Changes to a nanobody against a Clostridiales anti-sigma regulatory factor

The target was an anti-sigma regulatory factor from a Clostridiales bacterium.

Target sequence: MNNDIITLIVPAKPEYVMIARLTSAAFASRLGFDVDQIEDIKMSVAEAIILILNQAVKPRELLIKFKHLNQDIHIDITGQGDWIETNISSQDIDHAQLSRYILGSMMDEVEFKTDNGIMRAICMHKGCGGSS

Starting nanobody, numbered sequentially along the chain: QVQLQESGGGLVQAGGSLRLSCKASGIIVSDYIMTWYRQAPGKERELVALIINDRLADTVDSVKGRFTISRDNVQNTVYLEMNNLKPEDTAVYYCNAVRSLPYIMYWGQGTQVTVSS

This is the structural model for those sequences.
Amino acid sequence: MNNDIITLIVPAKPEYVMIARLTSAAFASRLGFDVDQIEDIKMSVAEAIILILNQAVKPRELLIKFKHLNQDIHIDITGQGDWIETNISSQDIDHAQLSRYILGSMMDEVEFKTDNGIMRAICMHKGCGGSS
Amino acid sequence: QVQLQESGGGLVQAGGSLRLSCKASGIIVSDYIMTWYRQAPGKERELVALIINDRLADTVDSVKGRFTISRDNVQNTVYLEMNNLKPEDTAVYYCNAVRSLPYIMYWGQGTQVTVSS
């Protein structure tokens, strides 16, 4: 069984979200996801990263793993390095609540890993829908 | 200048229906995730429905099966069809547009929905 893992480490900055999105698209395409599913996966990666960045503290880096398991794509986004304080706005708080619904609508499962009220990682997976 | 203009609210009897509209100017609704929120007197604002794109729309459990969100990209308008209305649906309903990259969020002014017993 092909259990390939792609690992990215990027600075935890919005300008690097595009690299994560494009990687997710390329990997999902290789796994046989259709155009609509690939768009959902790309958007989910972007939303998950932004959710981690829009907290009271944010990490220096993001460790992003893409895995093929049981006909599904699994995407783990973990903050790492030093965590530094941010300034949270009320608008960012509203978006965080909405992001949870967005992710749940697009991915089959979403798990949020929280420590002391800070989301440290987001783990998601999606099935191709054409399971033999 | 971005504006989201809600309309279609009003007074309706329990079991009745209303269709809310949110006409956007200054943005293109298909570039945004469009949502409806509501706020009842003395309560926190809560999500009601969202439409991510033409394939993915959802509503929260309390209104599932009764409310439907949709959008018309030609008229640049988002709708909330509300059926089998109940007194607990009484609230100010707000249209909201959000995009993550760059992060941008716009709110409408709200429209009152009042459901009488």

All structures and binding outcomes here were predicted by computer, and none was measured.

1. The first mutant carried L101K in the binder's CDR3, where the leucine had rested against target V17 and I50. Predicted binding was about the same, and the starting design remained the parent sequence. The lysine lay against target M18 and R21, close to the arginine's like charge, while binder S100 lost its hydrogen bond to target E47. New backbone hydrogen bonds from the framework to target Q97 may have offset these costs.

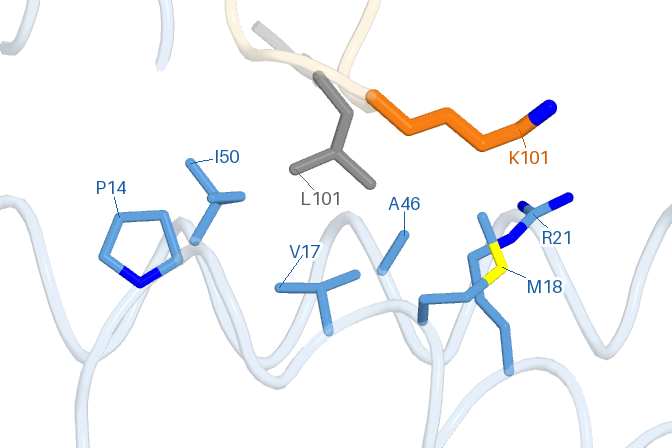
L101K is shown near target V17, M18, R21 and I50, with the old side chain in gray, the new one in orange and target residues in blue. Each close-up shows one of several predicted models, with close polar atoms joined by dashes; the discussion ignores those that don't recur across predictions.

2. R55Q changed a CDR2 arginine that formed salt bridges with target D36 and D40 and hydrogen-bonded to the D36 backbone. The mutant was predicted to bind far worse and was dropped. It could not be placed reliably on the target. Glutamine can donate hydrogen bonds but is neutral, so this acidic patch probably favored a positive charge.

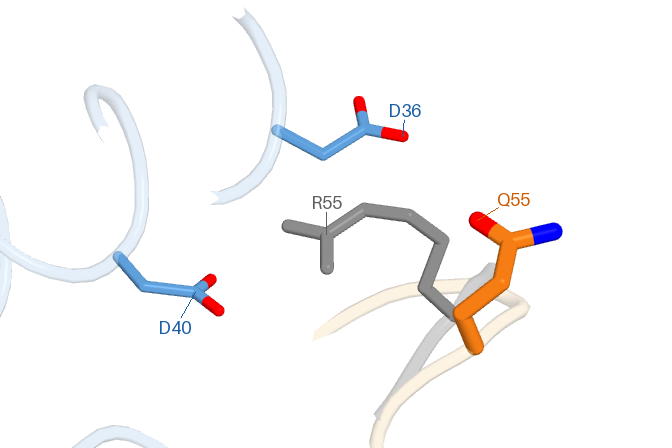
R55Q is shown with target D36 and D40.

3. T35M replaced a CDR1 threonine that touched target L98. It was predicted to impair binding severely and was not kept. No dependable complex emerged, perhaps because the longer methionine did not fit the space against L98.

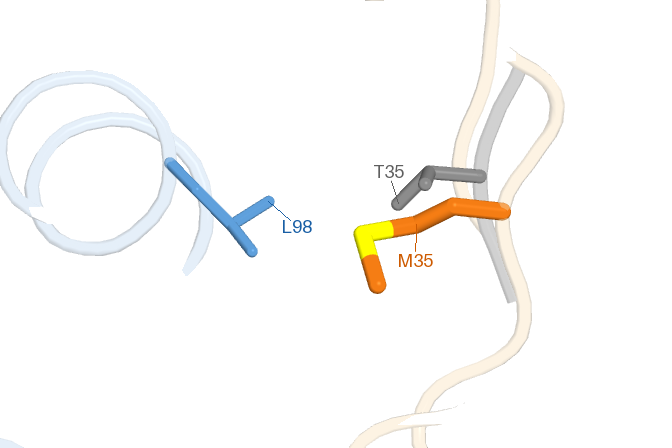
T35M is shown beside target L98.

4. In CDR2, D58T replaced an aspartate that only grazed target S105. This mutant was predicted to bind better and became the parent sequence. The threonine merely brushed target Y101 and S105, so contacts did not explain the gain. Removing a charge from the edge of the interface may have lowered the cost of shedding water there.

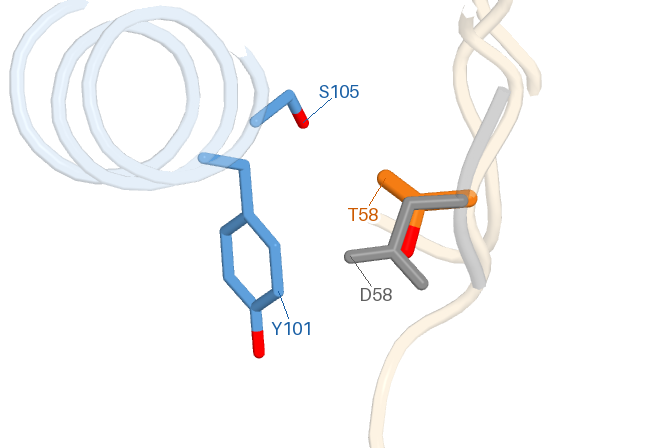
D58T is shown near target Y101 and S105.

5. M105W altered a CDR3 methionine that had no consistent contact with the target in the new parent sequence. Predicted binding was essentially unchanged, so methionine stayed. The tryptophan lay against target Q91, D94 and H95, but covering this polar surface with a large ring apparently earned little.

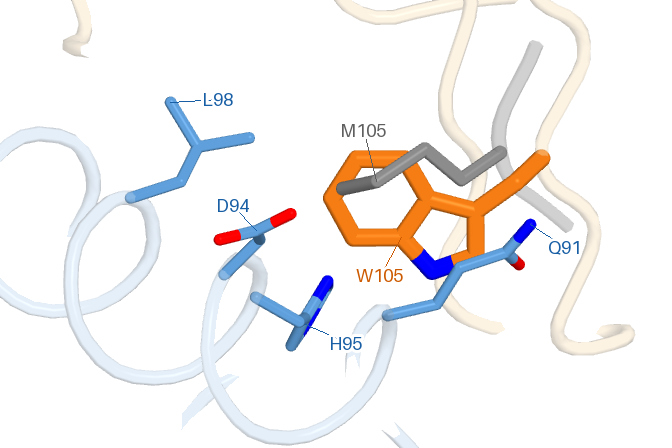
M105W is shown with target Q91, D94, H95 and L98.

6. The next mutant combined L50K and I52P in CDR2. The leucine had contacted target L98, Y101 and I102, and the isoleucine target M43, I102 and M106. The pair was predicted to impair binding greatly and was discarded. No reliable binding mode was found. Lysine would bring a charge onto a hydrophobic surface and proline could distort the binder's backbone, so either might have been responsible.

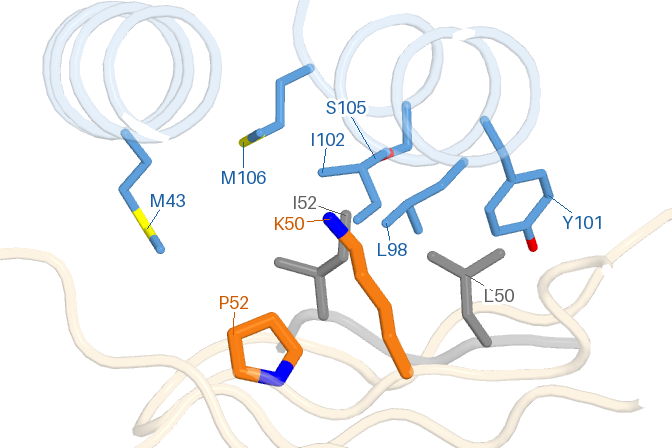
L50K and I52P are shown with target M43, L98, Y101, I102 and M106.

7. R55Y in CDR2 was paired with Y103Q in CDR3. The arginine had made salt bridges with target D36 and D40, and the tyrosine had leaned on target H95. This mutant was predicted to bind worse, and the parent sequence stood. Y55 hydrogen-bonded to target D40 and the D36 backbone, while Q103 hydrogen-bonded to target N54. Neutral hydrogen bonds may have been a poor trade for salt bridges, although the loss of the ring at 103 could also have mattered.

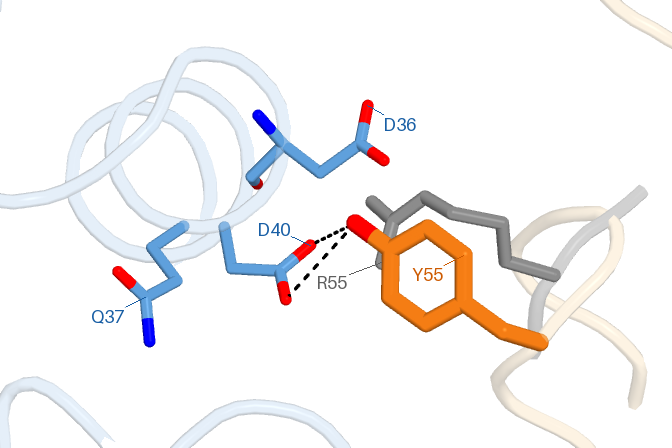
R55Y is shown with target D36, Q37 and D40.

8. I52V shortened the CDR2 side chain that touched target M43, I102 and M106. The change was predicted to impair binding and was set aside. Valine reached only M43, and binder L101 also lost contact with target V17. Isoleucine's extra carbon probably helped fill this hydrophobic patch.

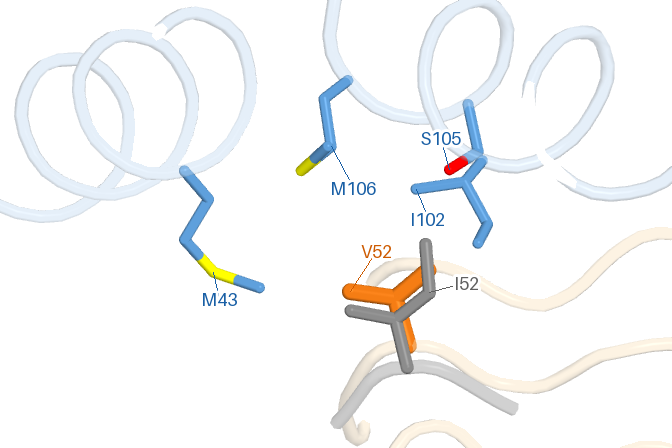
I52V is shown with target M43, I102, S105 and M106.

9. T58N revisited the CDR2 position that brushed target Y101 and S105. The mutant was predicted to bind about as well as the parent sequence, which kept its threonine. Asparagine hydrogen-bonded to target S105, and binder S100 gained contact with target I50. The similar showing of threonine and asparagine suggested that being neutral mattered more here than any particular bond.

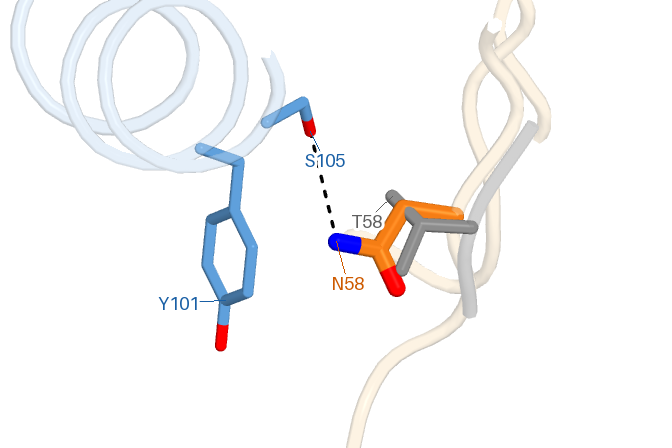
T58N is shown with target Y101 and S105.

10. R55K in CDR2 came with V98A in CDR3. The arginine had paired with target D36 and D40, and the valine had touched target L98. Together they were predicted to improve binding, and both entered the parent sequence. K55 kept a salt bridge to target D40, hydrogen-bonded to the D36 backbone and lay against target M106. A98 hardly reached target L98, which binder I33 now contacted. Binder S100 and R45 gained hydrogen bonds to target H95 and Q97 respectively, while binder L50 left target I102. Keeping the positive charge while trimming CDR3 may have let the binder settle differently, but neither change could be credited alone.

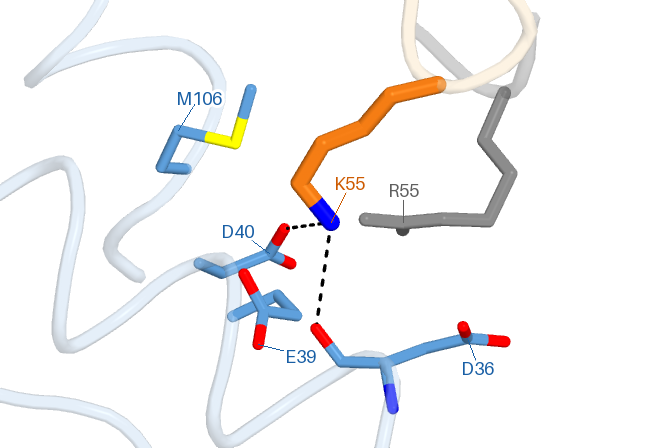
R55K is shown with target D36, E39, D40 and M106.

11. S100K replaced the CDR3 serine that hydrogen-bonded to target E47 and H95. It was predicted to bind much worse and was not carried forward. The lysine found no stable partner, and the binder's framework lost the contacts of Y37 with target D94 and of R45 with target Q97. Although lysine could in principle pair with E47, it was probably too long for this site and displaced the binder.

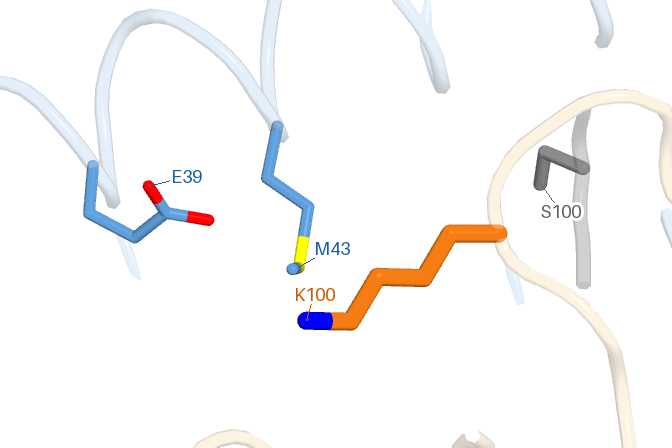
S100K is shown near target E39 and M43, with the parent binder superimposed on the mutant's pose.

12. L50Q changed the CDR2 leucine, which now sat against target L98 and Y101. The change was predicted to impair binding sharply, so leucine was retained. The mutant had no trustworthy placement on the target. Glutamine is similar in size, but its polar amide likely suited this hydrophobic surface poorly.

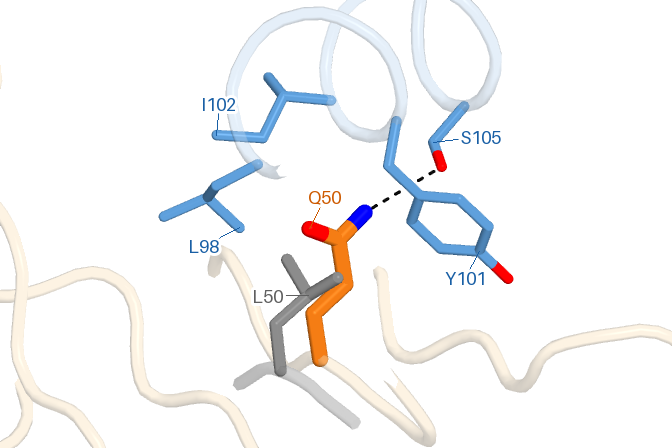
L50Q is shown with target L98, Y101, I102 and S105.

13. L50M put methionine at the same CDR2 position, in place of the leucine touching target L98 and Y101. This mutant was also predicted to bind far worse and was dropped. Methionine kept those contacts and added target I102, while binder residues 58 to 60 gained hydrogen bonds to target Y101. The binder lost the R45 bond to target Q97 and the Y103 contact with target Q91. These shifts did not readily explain so large a fall, but leucine's branched shape may have mattered as well as its hydrophobicity.

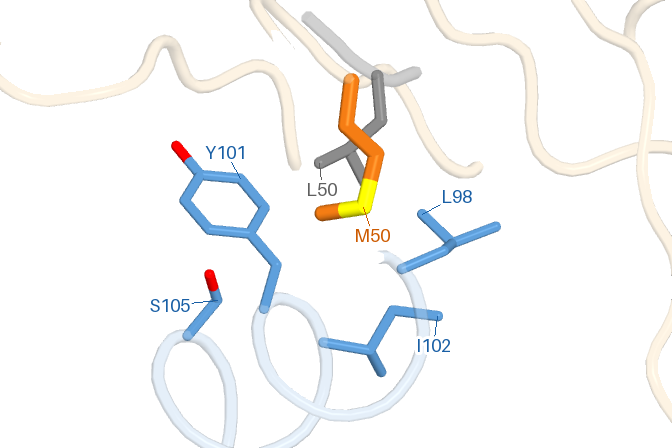
L50M is shown with target L98, Y101, I102 and S105.

14. S100T added a methyl group to the CDR3 serine that bonded to target E47 and H95. It was predicted to improve binding and joined the parent sequence. Threonine kept those hydrogen bonds and also nestled against target A46, E47 and I50, while binder Y103 gained a hydrogen bond to target N54. The methyl probably filled a small space without disturbing the hydroxyl.

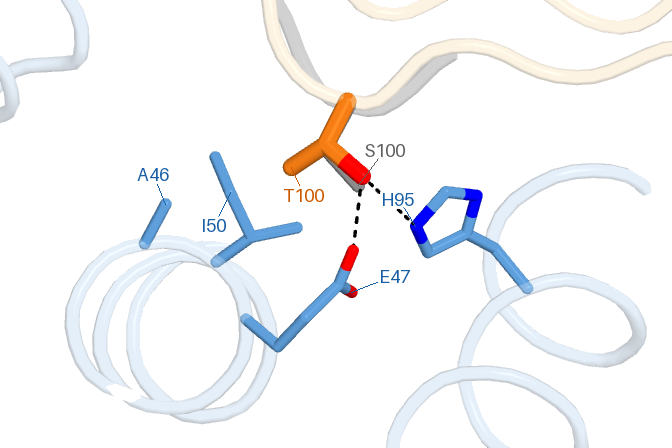
S100T is shown with target A46, E47, I50 and H95.

15. I33N in CDR1 was combined with L50F in CDR2. Both original residues touched target L98, and the leucine also touched target Y101. The mutant was predicted to bind worse, and neither change was kept. F50 preserved the leucine's contacts, whereas N33 only skimmed target L98 and I102. Binder L47 and L101 gained contacts with target L98 and A46 respectively. The cost could have come from weaker hydrophobic contact at 33, a poorly fitting ring at 50, or both.

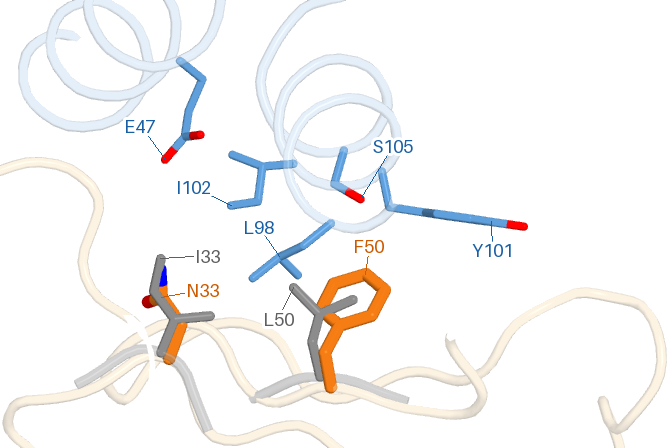
I33N and L50F are shown with target E47, L98, Y101 and I102.

16. T100Y and I104T both lay in CDR3. T100 had contacted target A46 and I50 and hydrogen-bonded to target E47 and H95, while I104 scarcely touched target Q91. The pair was predicted to impair binding heavily and was discarded. No credible complex was obtained. Crowding by tyrosine would agree with the lysine result at 100, though I104T may have contributed.

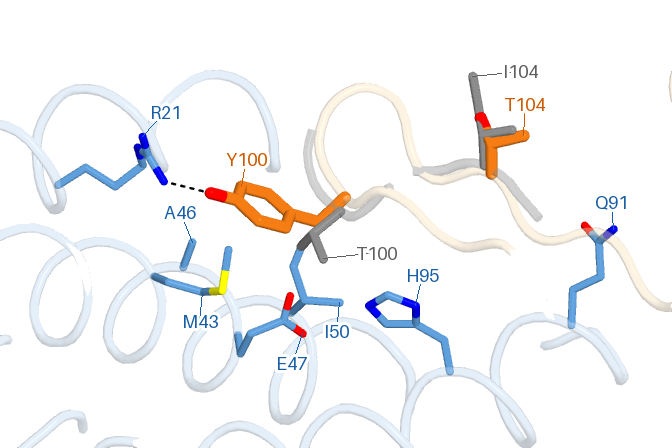
T100Y and I104T are shown with target A46, E47, I50, Q91 and H95.

The best design was mutant 14, which carried R55K, D58T, V98A and S100T. It was predicted to bind far better than the starting nanobody, with a confidently modelled interface.

Final sequence: QVQLQESGGGLVQAGGSLRLSCKASGIIVSDYIMTWYRQAPGKERELVALIINDKLATTVDSVKGRFTISRDNVQNTVYLEMNNLKPEDTAVYYCNAARTLPYIMYWGQGTQVTVSS

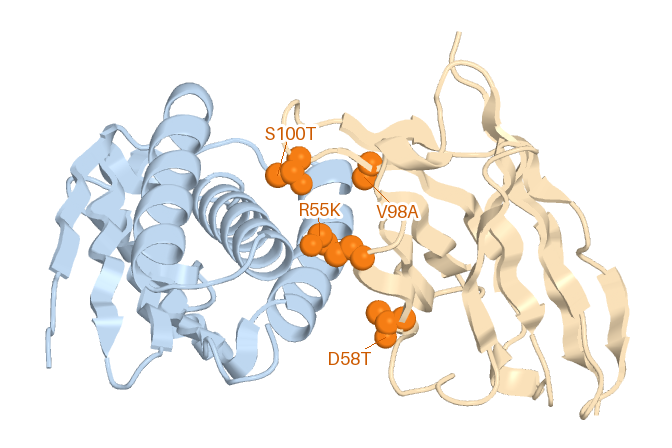
The final complex is shown with the target in pale blue, the binder in pale orange and the side chains that differ from the start as orange spheres.

The predictions favored a binder that closely fitted the target's helical surface around M43, L98, Y101 and I102. On the binder, this meant leucine at 50, isoleucine at 52 and the small threonine at 35, with I33 also resting on target L98. They favored a positive side chain at binder 55 facing target D36 and D40, a neutral one at 58, and a small hydroxyl-bearing residue at 100, preferably threonine, against target A46, E47, I50 and H95. Alanine at binder 98 was favored in combination with K55. Binder Y37, R45, L47, Y103 and W107 supplied further contacts along target residues 91 to 101, though none was changed alone.

The predictions argued against replacing binder L50, even with methionine, and against shortening 52, removing the charge at 55 or adding bulk at 35 or 100. Extra contacts at binder 58 and 105 did not in themselves improve predicted binding.